Interviewer: How does a binder grip a surface where leucines and tyrosines lie among acidic side chains that are costly to bury without a partner? That is the problem at this largely helical site on a flavodoxin-like domain-containing protein from Bacillota.

The target is: MKIEILYTKKSKHIKPVAEAMARWVKTYAKSIDDFDDCNCIDLLIIGFDDSIWKDSQLENFIKHLNRHKVRNLALFNAFYINDHKMQNMIKLCQETDLPLMREQYSFKLTFKQLKEIDQNVIDGARLYVEDMVNLVRDYY

The starting nanobody, numbered sequentially, is: QLQLVESGGGLVQAGGSLRLSCTASGSSRFMGWFRQGPGKEREFVAVIRVITGYTYYVDSVKGRFTISRDNAKNTLYLQMNSLKSEDTAVYYCAANDNYNHFGEYWGKGTRVTVSS

The two are predicted to dock like this:
């Protein structure tokens, strides 16, 4: 099973969470800028935050994904107030006919967590990636 | 609205075994066990994804603890083997539909004490 875990480069709070997921599944996390799409991917996981500055970059990345090379797409995000950006990305994936997994991982950042991500967020990320891997494996 | 009632706690010697039970009035996507030791924050122990039966454990209990569920009785179990003094805690049954916000539904807890 080929797993790729990506994060948006300016999302400093997402990177530690993406790295935790990657370590659990024995790969490494990378920026969407470093993504090479010449290989088929069984599970592509993309993390982002509520930064307005990154909406067009992430949207363009999603729109240019090759649906024949990405078998399953999963999303996770950090939000400050609401999950509207996740809902917009779900809608975009549906409009682009991408193979979006039914489950997403969204977590709220508190003011305290802006300095250090709580362990419960890391624990949830590990549960999420393990659950997604199991679902993809059993689907095939 | 979802009710959870734990049982099976008690005093046990180190190296011993104990089985906890949790009777639930319904189910959620995830059900599991958390524990709170003296002077510590509540921590994750084990979780089961109800529909698929997949199980997840904190590293400190892997190979010693086993979570299981009887769907017919709507009962969650935690089999605890090779108990250590650091396993001393109040154990809580929990249910949740999210990956990281456990605590929507909690039982009252059952006390486990592991003596040296």
């Amino acid at each position: 099973m080929k797993i790729e875990i990506l994060y948006t480069k300016k999302s400093k709070h997402i990177k530690p969470v993406a790295e935790a997921m990657a370590r659990w599944v024995k790969t490494y996390a990378k920026s969407i800028d470093d993504f090479d799409d010449c290989n088929c991917i069984d599970l592509l996981i993309i993390g982002f935050d509520d930064s307005i500055w990154k909406d067009s970059q992430l949207e363009n990345f999603i729109k240019h994904l090759n649906r024949h090379k990405v078998r399953n797409l999963a999303l996770f995000n950090a939000f400050y107030i609401n999950d509207h950006k996740m809902q917009n990305m779900i809608k975009l994936c549906q409009e682009t006919d991408l193979p979006l997994m039914r489950e997403q991982y969204s977590f709220k950042l508190t003011f305290k967590q802006l300095k250090e991500i709580d362990q419960n967020v890391i624990d949830g990320a590990r549960l999420y990636v393990e659950d997604m891997v199991n679902l993809v494996r059993d689907y095939y | 609205q979802l009710q959870l009632v734990e049982s099976g706690g008690g005093l046990v010697q180190a190296g011993g075994s104990l089985r906890l039970s949790c009777t639930a009035s319904g189910s959620s996507r995830f059900m599991g066990w958390f524990r709170q030791g003296p002077g510590k924050e509540r921590e994750f122990v084990a979780v089961i994804r109800v529909i698929t039966g997949y199980t997840y454990y904190v590293d400190s209990v892997k190979g010693r603890f086993t979570i299981s569920r009887d769907n017919a009785k709507n009962t969650l179990y935690l089999q605890m083997n090779s108990l250590k003094s650091e396993d001393t805690a109040v154990y809580y049954c929990a249910a949740n539909d999210n990956y990281n916000h456990f605590g929507e539904y909690w039982g009252k807890g059952t006390r486990v004490t592991v003596s040296s």

Designer: Every structure and binding outcome here comes from computation rather than experiment.

Interviewer: What happens with the binder swaps Tyr56Gln + Tyr99Asn?

Designer: Both tyrosines lie against the target's Leu127 and hydrogen-bond to its Asp131. The predicted loss is large, with no reliable placement of the binder. Smaller amides probably cannot cover the same surface.

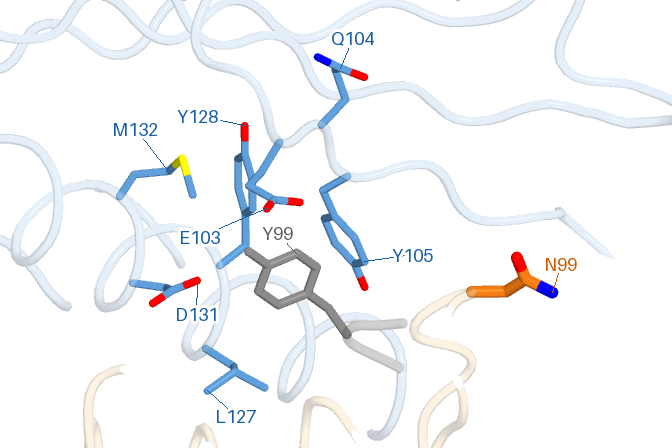
Tyr99Asn is overlaid on the earlier pose near target Tyr105 and Asp131, with the old side chain gray, the new orange and target residues blue. Only one of the repeated predictions is pictured each time, with dashes for its possible hydrogen bonds; the description keeps to bonds found in a majority of the models.

Interviewer: And Tyr54Ser + Asn100Ile?

Designer: Tyr54 hydrogen-bonds to target Asp138 and the Asn134 backbone, while Asn100 touches target Tyr105. This design is predicted to weaken binding. Its pose is uncertain, but serine may be too short to make those bonds.

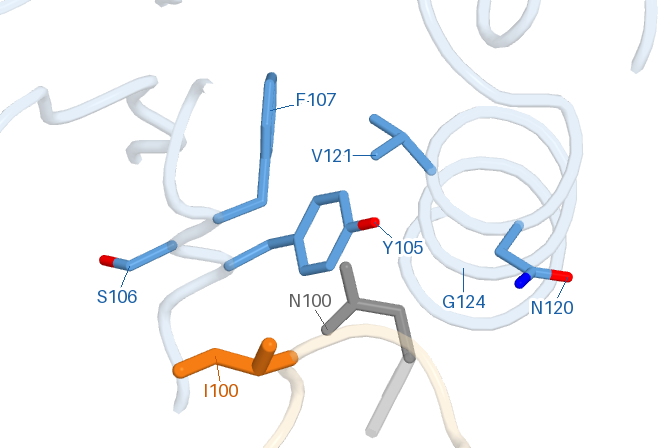
Asn100Ile is shown near target Tyr105 and Phe107.

Interviewer: What about Tyr54Asn + Asn100Gln?

Designer: The same contacts are at stake, and the predicted effect is negative. No dependable pose emerges; perhaps polarity alone cannot replace the ring at 54.

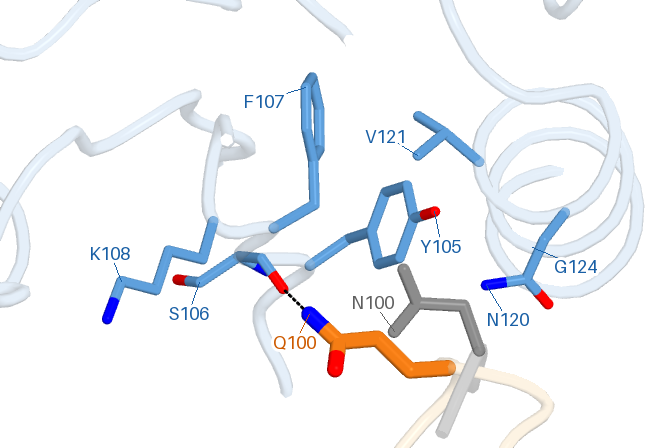
Asn100Gln appears with target Tyr105, Ser106 and Phe107.

Interviewer: How does Arg29Leu + Tyr99Glu fare?

Designer: Arg29 forms a salt bridge with target Glu103, and Tyr99 nestles among target Tyr105, Leu127, Tyr128 and Asp131. The pair is expected to hurt. The new contacts are unclear, though shifting the charge negative plausibly repels this acidic site.

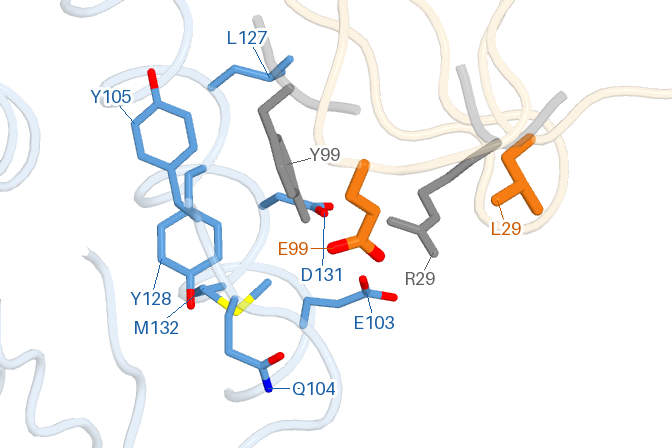
Arg29Leu + Tyr99Glu is overlaid on the earlier pose near target Glu103 and Asp131.

Interviewer: And Tyr54Asn + Asn100His?

Designer: The old residues meet target Asn134, Asp138 and Tyr105. This design is inferior by the score and has no settled pose. Losing Tyr54 is the shared suspect across these pairings, although Asn100 changes each time too.

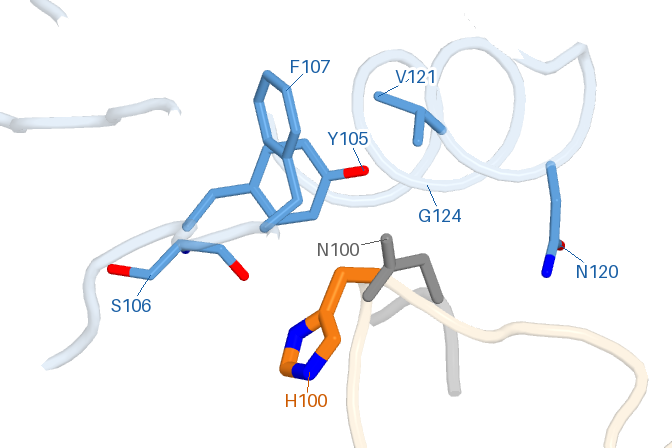
Asn100His is drawn beside target Tyr105 and Asn120.

Interviewer: What does Tyr99Met + His101Leu do?

Designer: Tyr99 hydrogen-bonds to target Asp131, whereas His101 has no consistent partner. The result is a predicted gain, making this the best design so far. Met99 touches target Leu127 and Asp131, Leu101 reaches target Gly124, and the binder's Thr52 now meets target Tyr139. Glycine leaves room on a helix, so leucine may fill it well enough to offset the lost hydrogen bond.

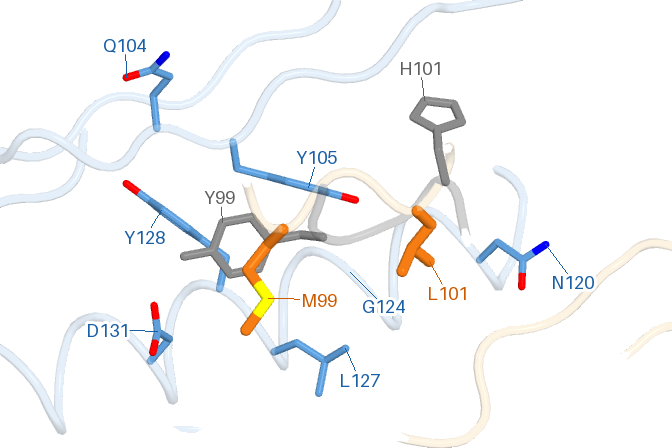
Tyr99Met + His101Leu is shown with target Gly124, Leu127 and Asp131.

Interviewer: With those carried forward, what about Phe30Arg + Tyr54His?

Designer: Here Phe30 rests against target Asp131, and Tyr54 against target Asn134, Asp138 and Tyr139. The swaps are predicted to weaken binding greatly. Without a trustworthy pose, I can only suggest that histidine lacks tyrosine's reach and arginine replaces a nonpolar ring poorly.

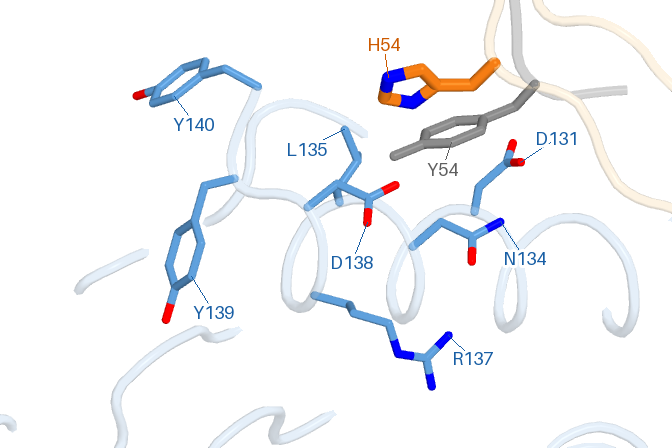
Tyr54His appears near target Asn134, Asp138 and Tyr139.

Interviewer: And Arg49Gln + Leu101Met?

Designer: Arg49 makes salt bridges to target Glu103 and Asp131, and Leu101 covers target Gly124. A large predicted loss follows, leaving the placement uncertain. Neutral glutamine probably leaves those acids without a countercharge.

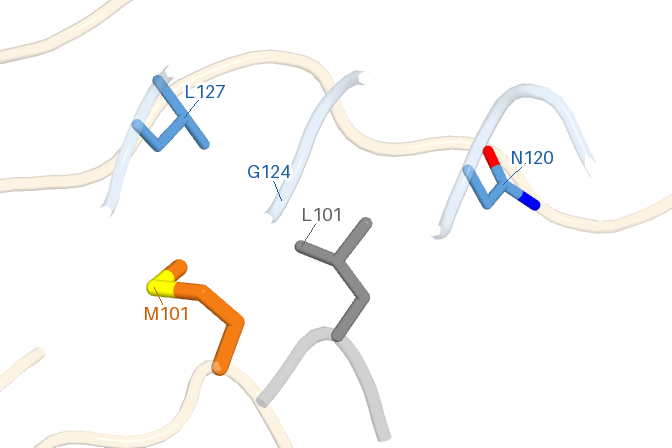
Leu101Met is overlaid on the earlier pose near target Gly124 and Leu127.

Interviewer: How about Tyr56Lys + Met99Val?

Designer: Tyr56 hydrogen-bonds to target Asp131 and Asn134, and both old residues touch target Leu127. The predicted effect is strongly negative, with no clear pose. Lysine lacks a flat ring and valine is short, so both may uncover the helix.

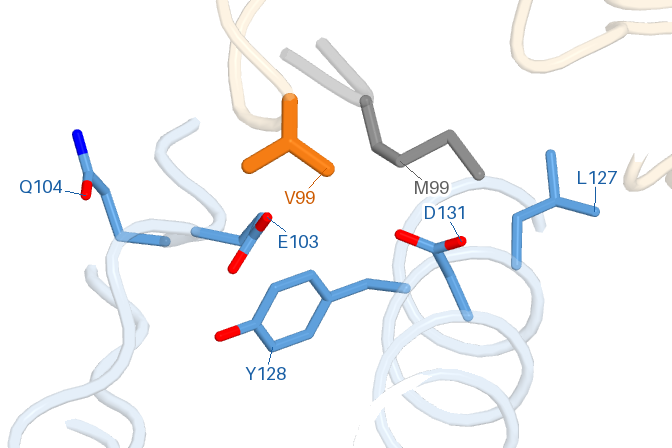
Met99Val is overlaid on the earlier pose beside target Leu127 and Tyr128.

Interviewer: What of Thr52Phe + Tyr56Lys?

Designer: Thr52 touches target Tyr139, while Tyr56 spans target Leu127, Glu130 and Asp131. This is expected to hurt badly. The geometry is unresolved, but the recurring Tyr56Lys is the likelier cause.

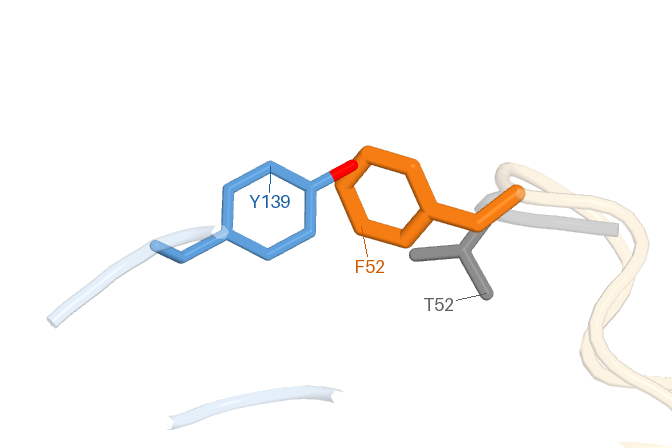
Thr52Phe is overlaid on the earlier pose beside target Tyr139.

Interviewer: And Tyr56Ser + Leu101Asp?

Designer: The old residues sit along one target helix, at Leu127 and Gly124 respectively. The design is far inferior by the score and cannot be placed reliably. It likely sacrifices nonpolar contact while bringing another acid to an acidic surface.

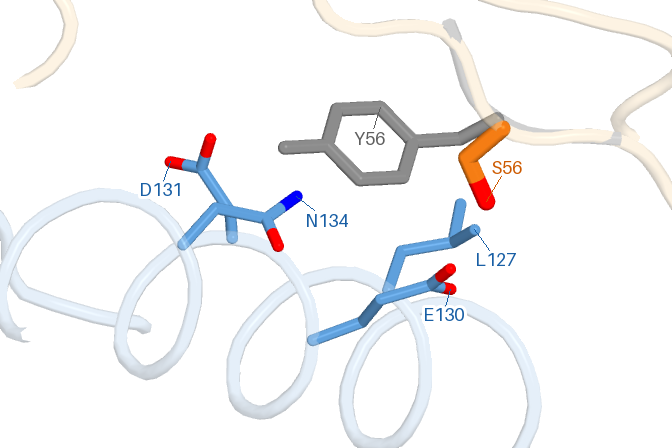
Tyr56Ser is overlaid on the earlier pose near target Leu127, Glu130 and Asp131.

Interviewer: What happens with Thr52Trp + Met99Tyr?

Designer: Thr52 meets target Tyr139, and Met99 meets target Leu127 and Asp131. The pair is predicted to strengthen binding and becomes the best design so far. Trp52 covers target Leu135 and Tyr139. The restored Tyr99 regains target Tyr105, Tyr128 and the Asp131 hydrogen bond, now with Leu101 present. Broader coverage probably helps, though neither swap can be credited alone.

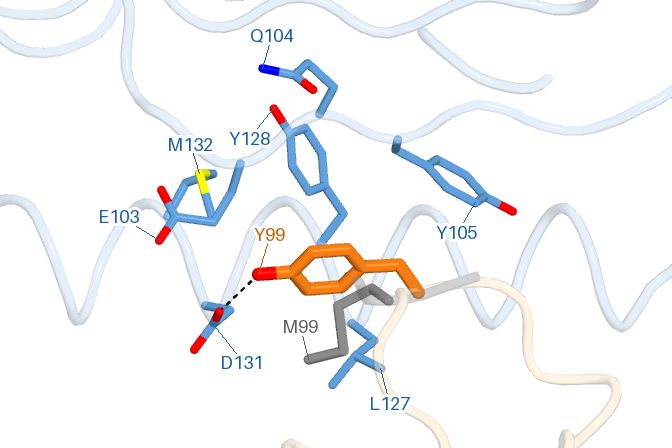
Met99Tyr is drawn among target Tyr105, Tyr128 and Asp131.

Interviewer: From that design, what does Arg49His + Tyr54Gln do?

Designer: Arg49 pairs with target Glu103 and Asp131, and Tyr54 hydrogen-bonds to target Asp138. The outcome is a predicted loss. The binder shifts: His49 hydrogen-bonds to target Asp131, Gln54 touches target Glu130, and Tyr56 loses its hold on both. The new contacts apparently do not repay those surrendered.

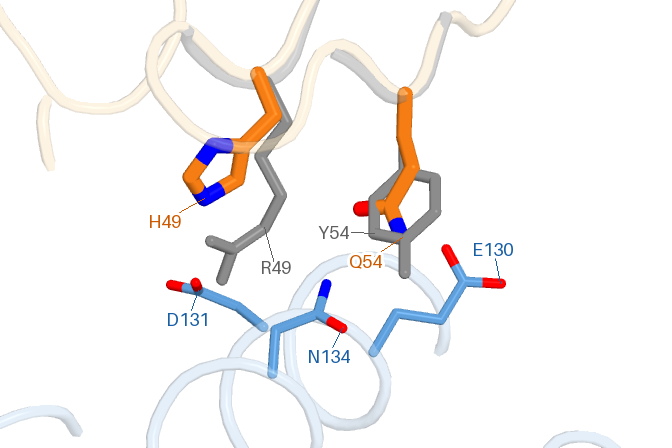
Arg49His + Tyr54Gln appears near target Glu130, Asp131 and Asn134, with the old binder overlaid on the new pose.

Interviewer: And Arg29Lys + Tyr56His?

Designer: Arg29 only grazes target Glu103 here, while Tyr56 lies across target Leu127, Glu130 and Asp131. Binding is predicted to weaken sharply. Lys29 forms a salt bridge with Glu103, but His56 turns to target Arg126. Losing tyrosine's contacts seems to outweigh the added charge pair.

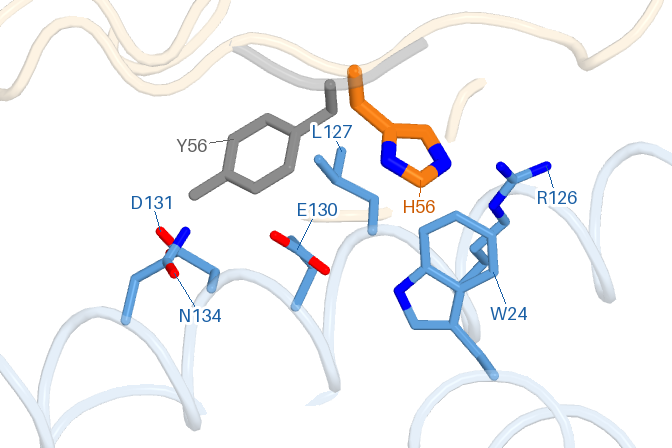
Tyr56His is shown with target Arg126, Leu127 and Asp131.

Interviewer: What about Ile51Asp + Trp52Ile?

Designer: Ile51 has no lasting contact with the target, and Trp52 rests on target Leu135 and Tyr139. The predicted effect is positive, so both swaps are kept. Asp51 also lacks a steady partner, and Ile52 merely brushes those two residues. The binder's Tyr54 gains target Leu135, while Arg49 loses some contact with target Asp131 but keeps the salt bridge. These contacts do not clearly explain the gain.

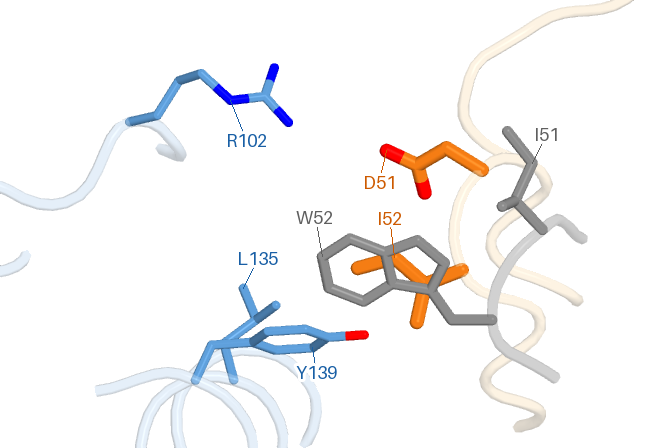
Ile51Asp + Trp52Ile is drawn near target Arg102, Leu135 and Tyr139.

Interviewer: Which design ranks highest overall?

Designer: That one, which differs from the start by Ile51Asp + Thr52Ile + His101Leu. It is far superior to the start by the score, and its interface is modelled with moderate confidence.

Its sequence is: QLQLVESGGGLVQAGGSLRLSCTASGSSRFMGWFRQGPGKEREFVAVIRVDIGYTYYVDSVKGRFTISRDNAKNTLYLQMNSLKSEDTAVYYCAANDNYNLFGEYWGKGTRVTVSS

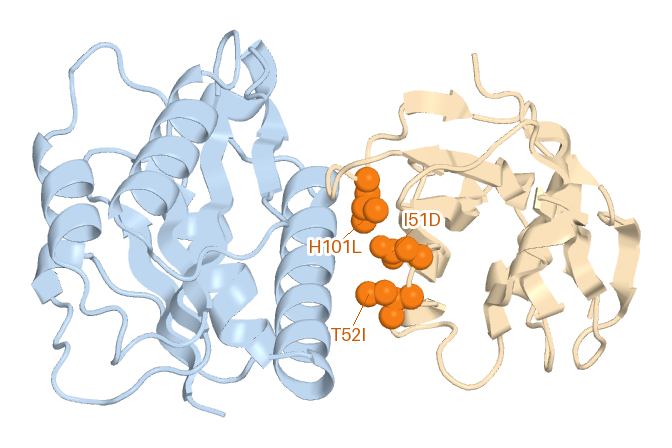
The final complex shows the target in pale blue and the binder in pale orange, with side chains that differ from the start as orange spheres.

Interviewer: So what does this target want from a binder?

Designer: The predictions favor tyrosines at binder positions 54, 56 and 99, offering both a broad ring and a hydroxyl. Tyr54 hydrogen-bonds to target Asp138 and the Asn134 backbone, Tyr56 covers target Leu127 and Glu130, and Tyr99 meets target Tyr105 and Tyr128 while bonding to Asp131. They also favor arginine at 49, pairing with target Glu103 and Asp131, and nonpolar Phe30, Val47 and Leu101 around target Leu127. Position 52 appears more tolerant, with isoleucine ranking best alongside Asp51.

The predictions disfavor replacing those tyrosines with smaller polar or charged residues, removing the charge at 49, or placing acids at 99 or 101. Because every design changes two residues together, each preference for a single position remains an inference.